Side-chain replacements in an antibody Fv designed against a putative pterin-4-alpha-carbinolamine dehydratase

The target was a putative pterin-4-alpha-carbinolamine dehydratase from Ulvibacterium, or possibly one domain of it: MEKLSERTITERLEKFERWQYKDGAIEANFTFKDFREAFSMMTHIAFECEAHNHHPDWTNVYNSLKIRLNTHDAGGVTEKDFQLAHSIEEIIL

The starting Fv, with its heavy (HC) and light (LC) chains each numbered sequentially, was: VH: QVHLEESGGGLVKPGGSLRLSCVASGFTFDDYRMSWIRQAPGKGLEWLSYIHAESPLTSNADSMKGRFTISRDNARSSLYLQVHSLRVEDTAVYYCARVRVNYELNARFFDHWGQGTLVTVSS VL: QSALTQPPSASGTPGQRVTISCSGSSSNPIALNVHWYQQLPGTAPKLLIYSFDNRPSGVPDRFSGSRSGTSASLAISGLRSEDEADYYCAAKDTFLRADVFGTGTKVTVL

Predicted complex (target, then binder):
């Protein structure tokens, strides 16, 4: 999977409002009602990550979830990252 | 003012095909996900599918499996539903709906609906 | 198709308060946002309430929504004859990756 250029990433993100390009990854922040809801969503996302064989760098603090995606073997953001980001949004929204 | 206008319904025999259209106006079509929902006569609402603003990402109900294809043409502000292999149970009013996303609430919902187009599947 | 459960009907006289419940199954209770749609006779559905208790611009304040535990409710205070309609709740079923509507409630104004 080839690393995408910053121009391509920026263009893809124009219609992907929740996500931003930051420090070699695409990143989104989600806030839920409480920890139960955040953890429930993380569980659903985890199953999707296994189906994609692609996993985020993510941080959960109470009701807050930060998700960062890049493709470590490619040294940047690839199409795999965007595919998983779309699936994550489908689960949460 | 947001407006959605469906067309392409009609009387068709079982096994037939139709292409439903929805023309949008009064908003930036490219910025919104769109959805099809149907309602059989005297019955409740059934969600069929939605399509992301950036095609080809779609989500489909199991009832659509292999017979219905959602698509959009952003240049024409139009949403489509291609329906194949129609059955009598597909008889319904088919609604086009705009999907609103609220990121603060992590929610999506249908904030504007067309008036629907009737599909009747009968011998 | 899995559906959210609503009472099939509710009724009241003008000026009364009517409430409609919306619940998931015992094995799949509501944990996510619930929305409400009004369908007047012979017309398309219209968004009435989103995410439990948010009222869009143009919806009268006599319509309100609430959440109690794993269920949701719609209340119509000051019932009027024009409120005679079918009312549907809706939510996402995260397991099915699908939007799901309730079974519908016909409100009759006596």
């Amino acid at each position: 999977m080839e690393k995408l250029s910053e121009r391509t990433i920026t263009e893809r993100l124009e219609k992907f409002e929740r996500w931003q390009y930051k420090d070699g990854a695409i990143e989104a922040n989600f806030t839920f009602k409480d920890f139960r809801e955040a953890f429930s969503m993380m569980t659903h996302i985890a199953f999707e990550c296994e189906a994609h064989n692609h996993h985020p760098d993510w941080t959960n603090v109470y009701n807050s979830l930060k998700i960062r995606l890049n493709t470590h073997d490619a040294g940047g953001v690839t199409e795999k990252d965007f595919q998983l980001a779309h699936s994550i949004e489908e689960i949460i929204l | 003012q947001v407006h959605l206008e469906e067309s392409g319904g009609g009387l068709v025999k079982p096994g037939g095909s139709l292409r439903l259209s929805c023309v949008a106006s009064g908003f930036t079509f490219d910025d919104y996900r769109m959805s099809w929902i149907r309602q059989a006569p005297g019955k409740g609402l059934e969600w069929l599918s939605y399509i992301h603003a950036e095609s080809p990402l779609t989500s489909n109900a199991d009832s659509m499996k292999g017979r219905f294809t959602i698509s959009r043409d952003n240049a024409r502000s139009s949403l489509y539903l291609q329906v194949h292999s129609l059955r009598v149970e597909d008889t319904a009013v088919y609604y086009c709906a705009r999907v609103r996303v609220n990121y603060e609430l992590n929610a999506r919902f249908f904030d504007h609906w067309g008036q629907g187009t009737l599909v009747t599947v009968s011998s | 198709q899995s559906a959210l459960t609503q009472p099939p009907s509710a009724s009241g006289t003008p000026g009364q308060r009517v409430t409609i419940s919306c619940s998931g199954s015992s094995s799949n209770p509501i944990a996510l946002n619930v929305h409400w749609y009004q369908q007047l006779p012979g017309t398309a559905p219209k968004l009435l309430i989103y995410s439990f208790d948010n009222r869009p611009s143009g919806v009268p304040d006599r319509f309100s929504g609430s959440r109690s535990g794993t269920s949701a409710s719609l209340a119509i205070s000051g019932l009027r004859s024009e409120d005679e309609a079918d009312y549907y709740c809706a939510a996402k079923d995260t397991f099915l990756r699908a939007d799901v509507f309730g079974t519908g409630t016909k409100v009759t104004v006596l």

All structures and effects on binding described here were computed rather than measured.

1. The first candidate combined HC Y50I in CDR-H2 with LC F95V in CDR-L3 and was a far poorer predicted binder than its parent, the starting design. HC Y50 had hydrogen-bonded to and packed against target E90, while LC F95 had only grazed target H44. The candidate could not be placed reliably on the target, so the effects of exchanging either ring for a smaller, branched side chain could not be separated.

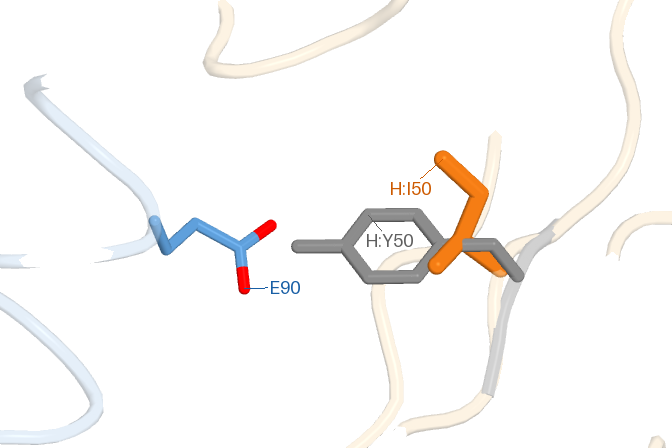
HC Y50I near target E90, with the candidate laid onto the parent's pose; in all close-ups the old side chain is gray, the new one orange and the target blue. The close-ups each come from a single predicted structure, whose polar contacts are dashed; the text goes by what most predictions agree on, which may be fewer bonds.

2. HC H52R, in CDR-H2, ranked worse, and the parent was retained. The histidine had lain at the fringe of target K15 and H86, whereas the arginine packed against target H86 and E89, making a hydrogen bond to the first and a salt bridge to the second. However, HC Y50 lost its hold on target E90, and LC L32 left target M41. The new contacts apparently did not repay these losses.

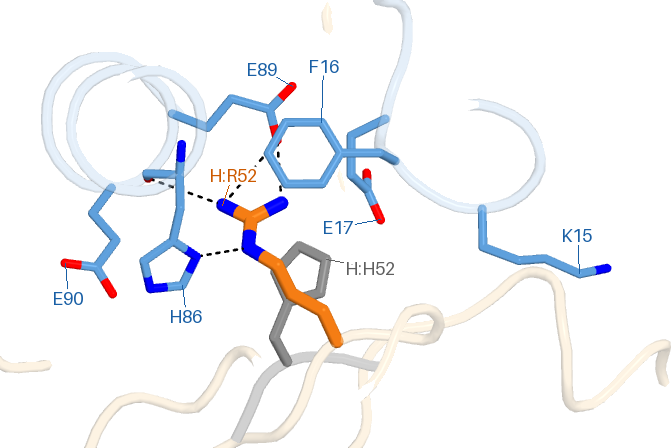
HC H52R with target K15, F16, E17, H86, E89 and E90.

3. With HC V101I and HC R108L, both in CDR-H3, the candidate outperformed the parent in silico and took its place. Both positions packed against L93, the last target residue, before and after the change. The arginine's hydrogen bond to the L93 backbone disappeared, as did two backbone hydrogen bonds from LC K92, but LC L32 gained packing on target F32 and LC R67 a salt bridge to target E37. A more hydrophobic surround plausibly suited the target leucine, although neither replacement could be credited alone.

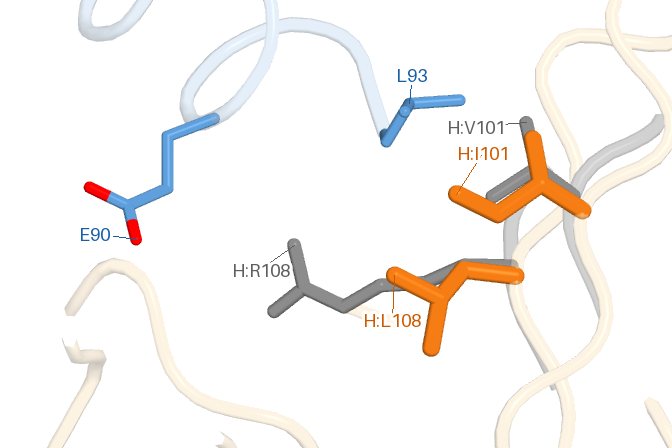
HC R108L and HC V101I with target E90 and L93.

4. HC N106S in CDR-H3, paired with LC T94S in CDR-L3, was far inferior by the score and was discarded. HC N106 had hydrogen-bonded to target R18 and the T31 backbone while packing against I92; serine hardly reached the target. LC T94 had packed against target M41 and H44 and hydrogen-bonded to the latter, but its replacement held no stable contact. The pose moved, and heavy-chain contacts with target K15 and H86 were lost. Shortening two anchoring side chains at once may have unseated the Fv.

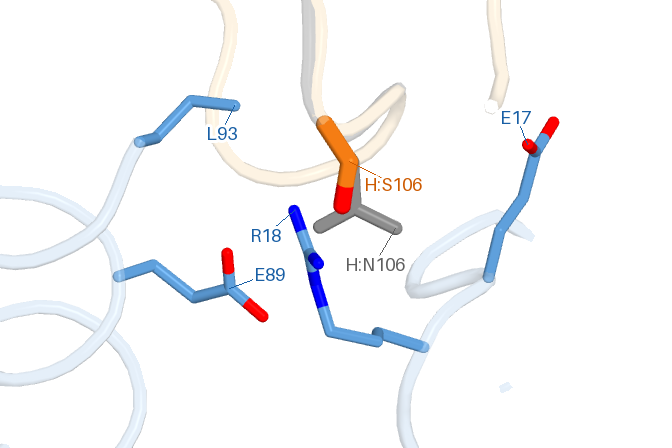
HC N106S with target E17, R18, E89 and L93, with the parent laid onto the candidate's pose.

5. The CDR-H3 pair HC N106Y and HC L108Y ranked far worse and was not kept. No dependable pose emerged. In the parent, the asparagine had linked target R18, T31 and I92, and the leucine had rested against target L93. Two bulky rings may have overfilled this region, though either could have been responsible.

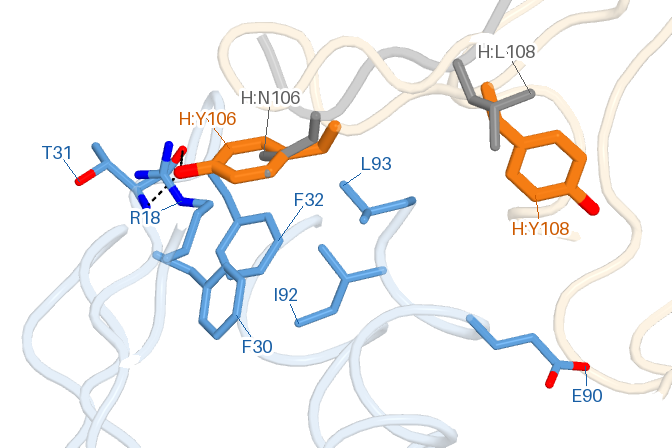
HC N106Y and HC L108Y with target R18, F30, T31, F32, E90, I92 and L93.

6. HC Y50L gave a better predicted binder, which became the parent. By this stage the tyrosine only brushed target E90, and the leucine made no lasting target contact. The gains lay elsewhere: HC Y103 hydrogen-bonded to target E17, LC T94 packed against target I91, and LC R97 against target E90. Removing the ring may have let neighbouring loops settle. A ring was evidently dispensable here, so the result for candidate 1 could have reflected the different branching of isoleucine, LC F95V or the earlier background.

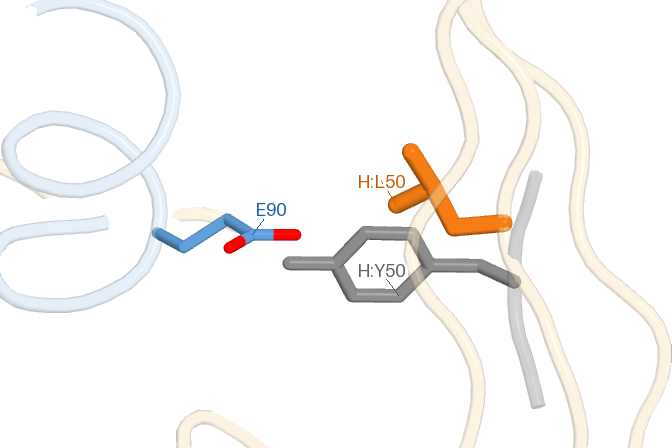
HC Y50L near target E90.

7. HC L108V underperformed the parent by a wide margin in silico and was dropped. The leucine had packed against target L93, and with valine the complex could not be modelled with confidence. Valine is also hydrophobic, but it is shorter and branches next to the backbone, which suggested that reach and shape mattered here.

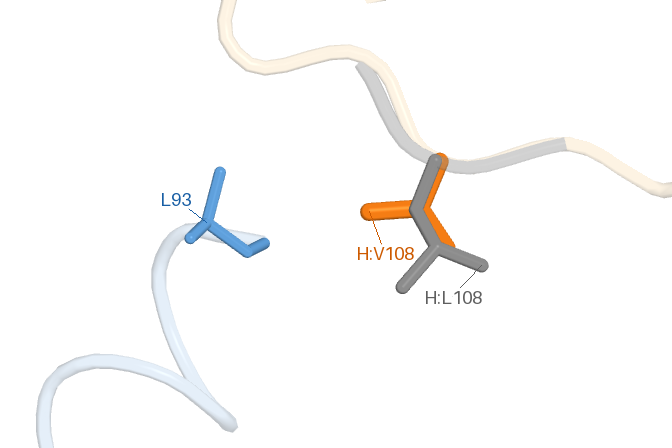
HC L108V beside target L93.

8. Phenylalanine at the same position, HC L108F, also ranked far worse, leaving leucine in place. The ring still packed against target L93, but three light-chain packing contacts were lost: LC L32 with target I92, LC T94 with target M41 and LC R97 with target E90. A broad, rigid side chain may have held the light chain away from the target.

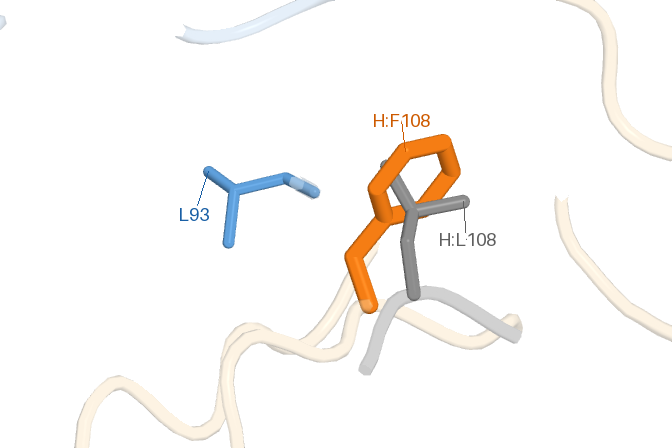
HC L108F beside target L93.

9. The candidate carrying HC R33Y in CDR-H1 and HC I101V was a poorer predicted binder and was set aside. The arginine had formed a salt bridge with target E89, whereas the neutral tyrosine found no steady partner. Valine still packed against target L93. Heavy-chain contacts with target K15, R18 and H86 also lapsed. Loss of the charge pair seemed the likelier cause, but it was not tested alone.

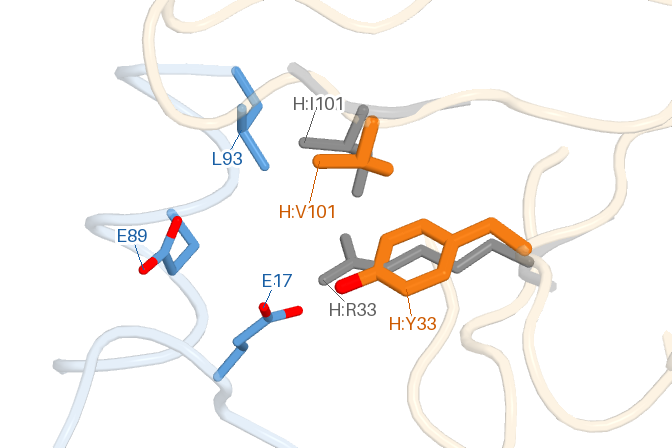
HC R33Y and HC I101V with target E17, E89 and L93.

10. Together, HC L57Y in CDR-H2 and LC T94S proved superior by the score, and both were carried forward. Tyrosine preserved the leucine's packing against target H86 and added a hydrogen bond to target E79 on the same helix. Serine gave up packing on target M41 and the hydrogen bond to H44, but still packed against H44 and I91 and now bonded to the I91 backbone. LC K92 and LC R97 gained packing on target E90 and E48, respectively. The credit could not be divided, but the tolerance of serine here pointed to HC N106S as the main liability in candidate 4.

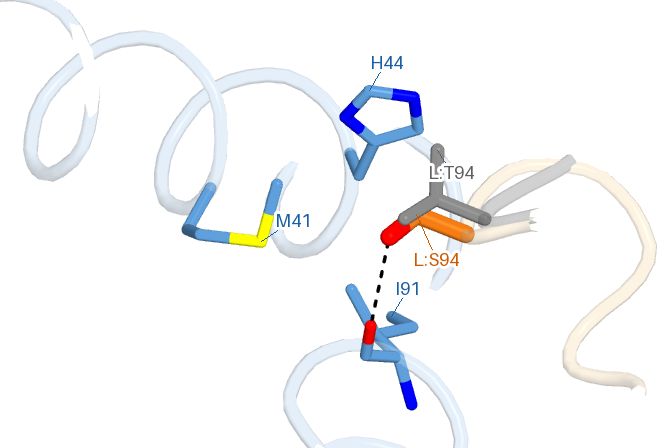
LC T94S with target M41, H44 and I91.

11. HC S59D in CDR-H2, made with HC N106Q, ranked far worse and was rejected. No reliable pose was obtained. The serine had hydrogen-bonded to and packed against target E90, where an aspartate would be expected to meet repulsion. Glutamine kept the amide of HC N106 but extended it by one carbon, perhaps too far for the bonds to target R18 and T31. Either change could have accounted for the result.

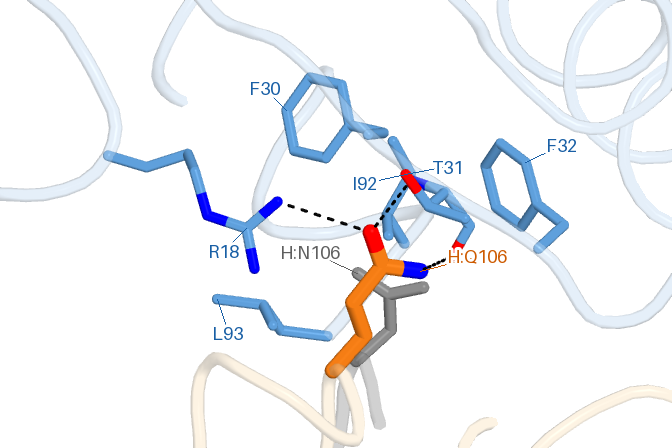
HC N106Q with target R18, F30, T31, F32, I92 and L93.

12. A candidate with HC P56E in CDR-H2 and LC S94H ranked about level with the parent, which was kept. The proline had made no stable target contact, and glutamate brought a like charge close to target E79. Histidine retained the hydrogen bond to the target I91 backbone and the packing on H44, while exchanging packing on I91 for M41. The heavy chain gained contacts with target K15, and the light chain lost some with target S87 and E90, so gains and losses may have cancelled.

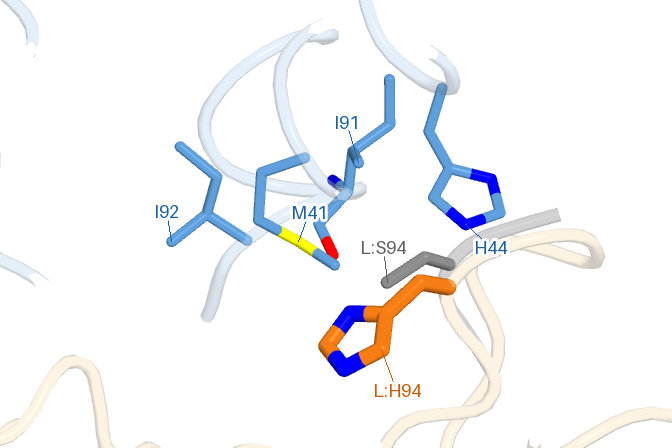
LC S94H with target M41, H44, I91 and I92.

13. Combining HC Y57L with HC N106P produced a far poorer predicted binder, and neither was adopted. The return to leucine removed the hydrogen bond to target E79. Proline packed against target F32 and I92 but, lacking a polar side chain, lost the bonds to target R18 and T31. The Fv shifted, and LC L32 left target F32, E37 and I92. Since leucine had served at HC position 57 in earlier parents, proline probably carried most of the cost.

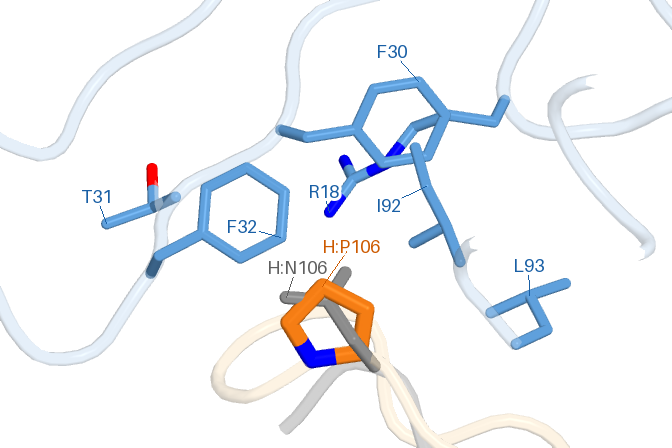
HC N106P with target R18, F30, T31, F32, I92 and L93.

14. HC T58H, in CDR-H2, was essentially unchanged by the score, and threonine stayed. Both residues hydrogen-bonded to target H86 through their own backbone, a contact that needed no particular side chain.

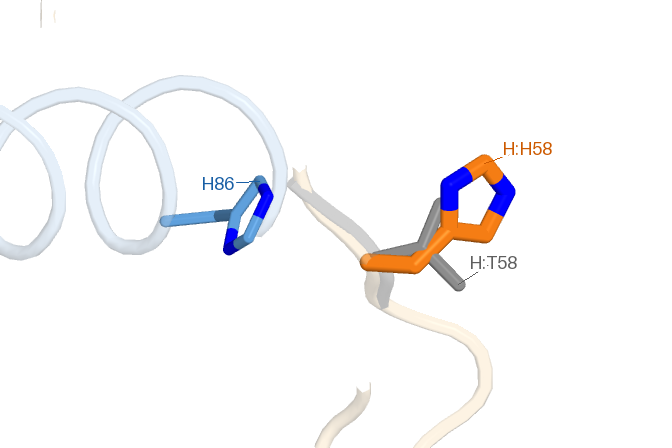
HC T58H beside target H86.

15. HC H52I with LC R97S in CDR-L3 greatly underperformed the parent in silico and was discarded. HC H52 had packed against target F16, whereas isoleucine merely skimmed target H86. LC R97 had formed salt bridges with target E48 and E90, hydrogen-bonded to S87 and packed against both glutamates and I91. The short, neutral serine scarcely reached these residues, and neighbouring light-chain packing on target F32 and I91 was lost. Removing the positive charge between two glutamates was probably the larger setback, although it was not isolated.

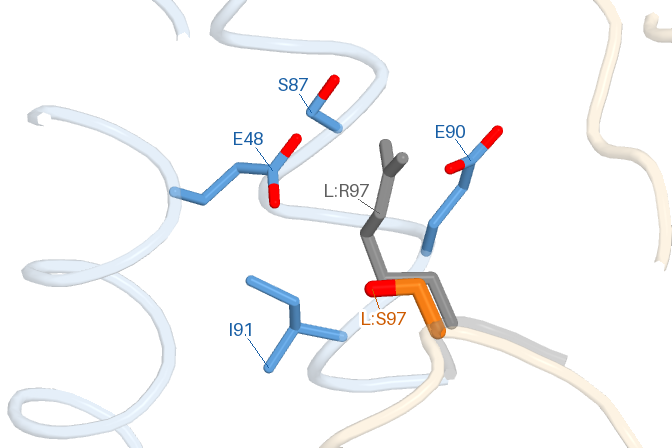
LC R97S with target E48, S87, E90 and I91.

16. The single replacement LC R97K ranked better and supplied the new parent. Lysine kept both salt bridges and the packing against target E48, E90 and I91, giving up the hydrogen bond to target S87. Elsewhere, HC H52 gained a hydrogen bond to target H86, and HC E54 no longer lay close to the like-charged target E14. The local contacts did not explain the gain, though a slimmer cation may have allowed the Fv to seat more favorably.

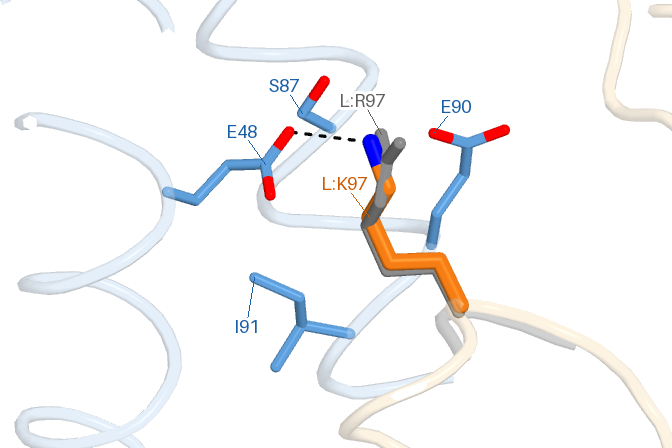
LC R97K with target E48, S87, E90 and I91.

17. HC T58V performed about as well as the parent in silico and was not taken up. The backbone hydrogen bond to target H86 persisted, as it had with histidine, indicating that the threonine hydroxyl contributed little.

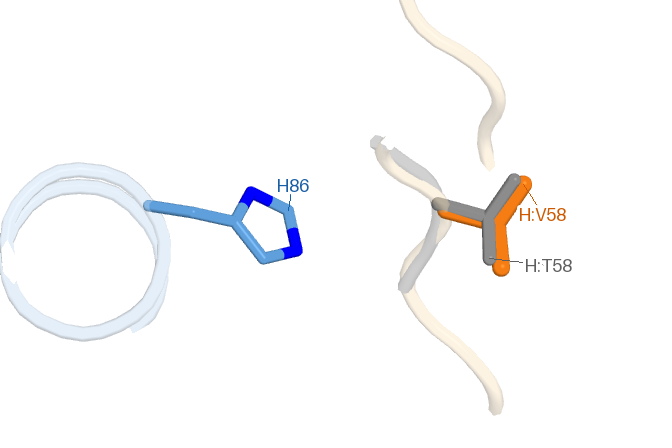
HC T58V beside target H86.

Candidate 16 was the best design overall, a far better predicted binder than the starting Fv, with a confidently modelled interface. It carried HC Y50L, L57Y, V101I and R108L, together with LC T94S and R97K.

Its sequence was: VH: QVHLEESGGGLVKPGGSLRLSCVASGFTFDDYRMSWIRQAPGKGLEWLSLIHAESPYTSNADSMKGRFTISRDNARSSLYLQVHSLRVEDTAVYYCARVRINYELNALFFDHWGQGTLVTVSS VL: QSALTQPPSASGTPGQRVTISCSGSSSNPIALNVHWYQQLPGTAPKLLIYSFDNRPSGVPDRFSGSRSGTSASLAISGLRSEDEADYYCAAKDSFLKADVFGTGTKVTVL

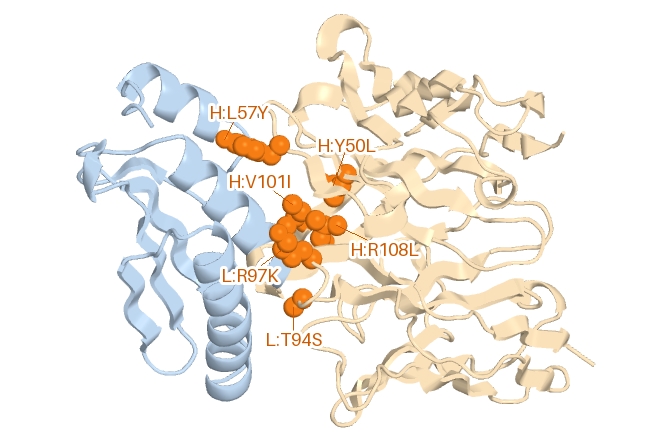
The final complex, with the target pale blue, the Fv pale orange and side chains that differ from the start shown as orange spheres.

Taken together, the predictions favored a binder that gripped the target's last helix and terminal leucine, answering its glutamates with positive charge. A long cation at LC 97, lysine ahead of arginine, bridged target E48 and E90, while HC R33 paired with target E89 and HC S59 offered E90 a neutral hydroxyl. Target L93 was best met by the aliphatic pair HC I101 and L108. Asparagine at HC 106 tied together target R18, T31 and I92, and every candidate lacking it ranked far worse, although each carried a second replacement.

Around this core, the favored design used HC Y57 to span target E79 and H86, HC H52 to meet target F16 and H86, and leucine in place of tyrosine at HC 50. LC L32 supplied hydrophobic packing against target F32, M41 and I92, though it was never varied. HC 58, which bonded through its backbone, accepted different side chains, as LC 94 appeared to do. The predictions argued against valine or an aromatic ring at HC 108 and arginine at HC 52. On the weaker evidence of paired replacements, they also argued against altering HC N106, removing the charges at HC 33 or LC 97, or placing an acid opposite target E90.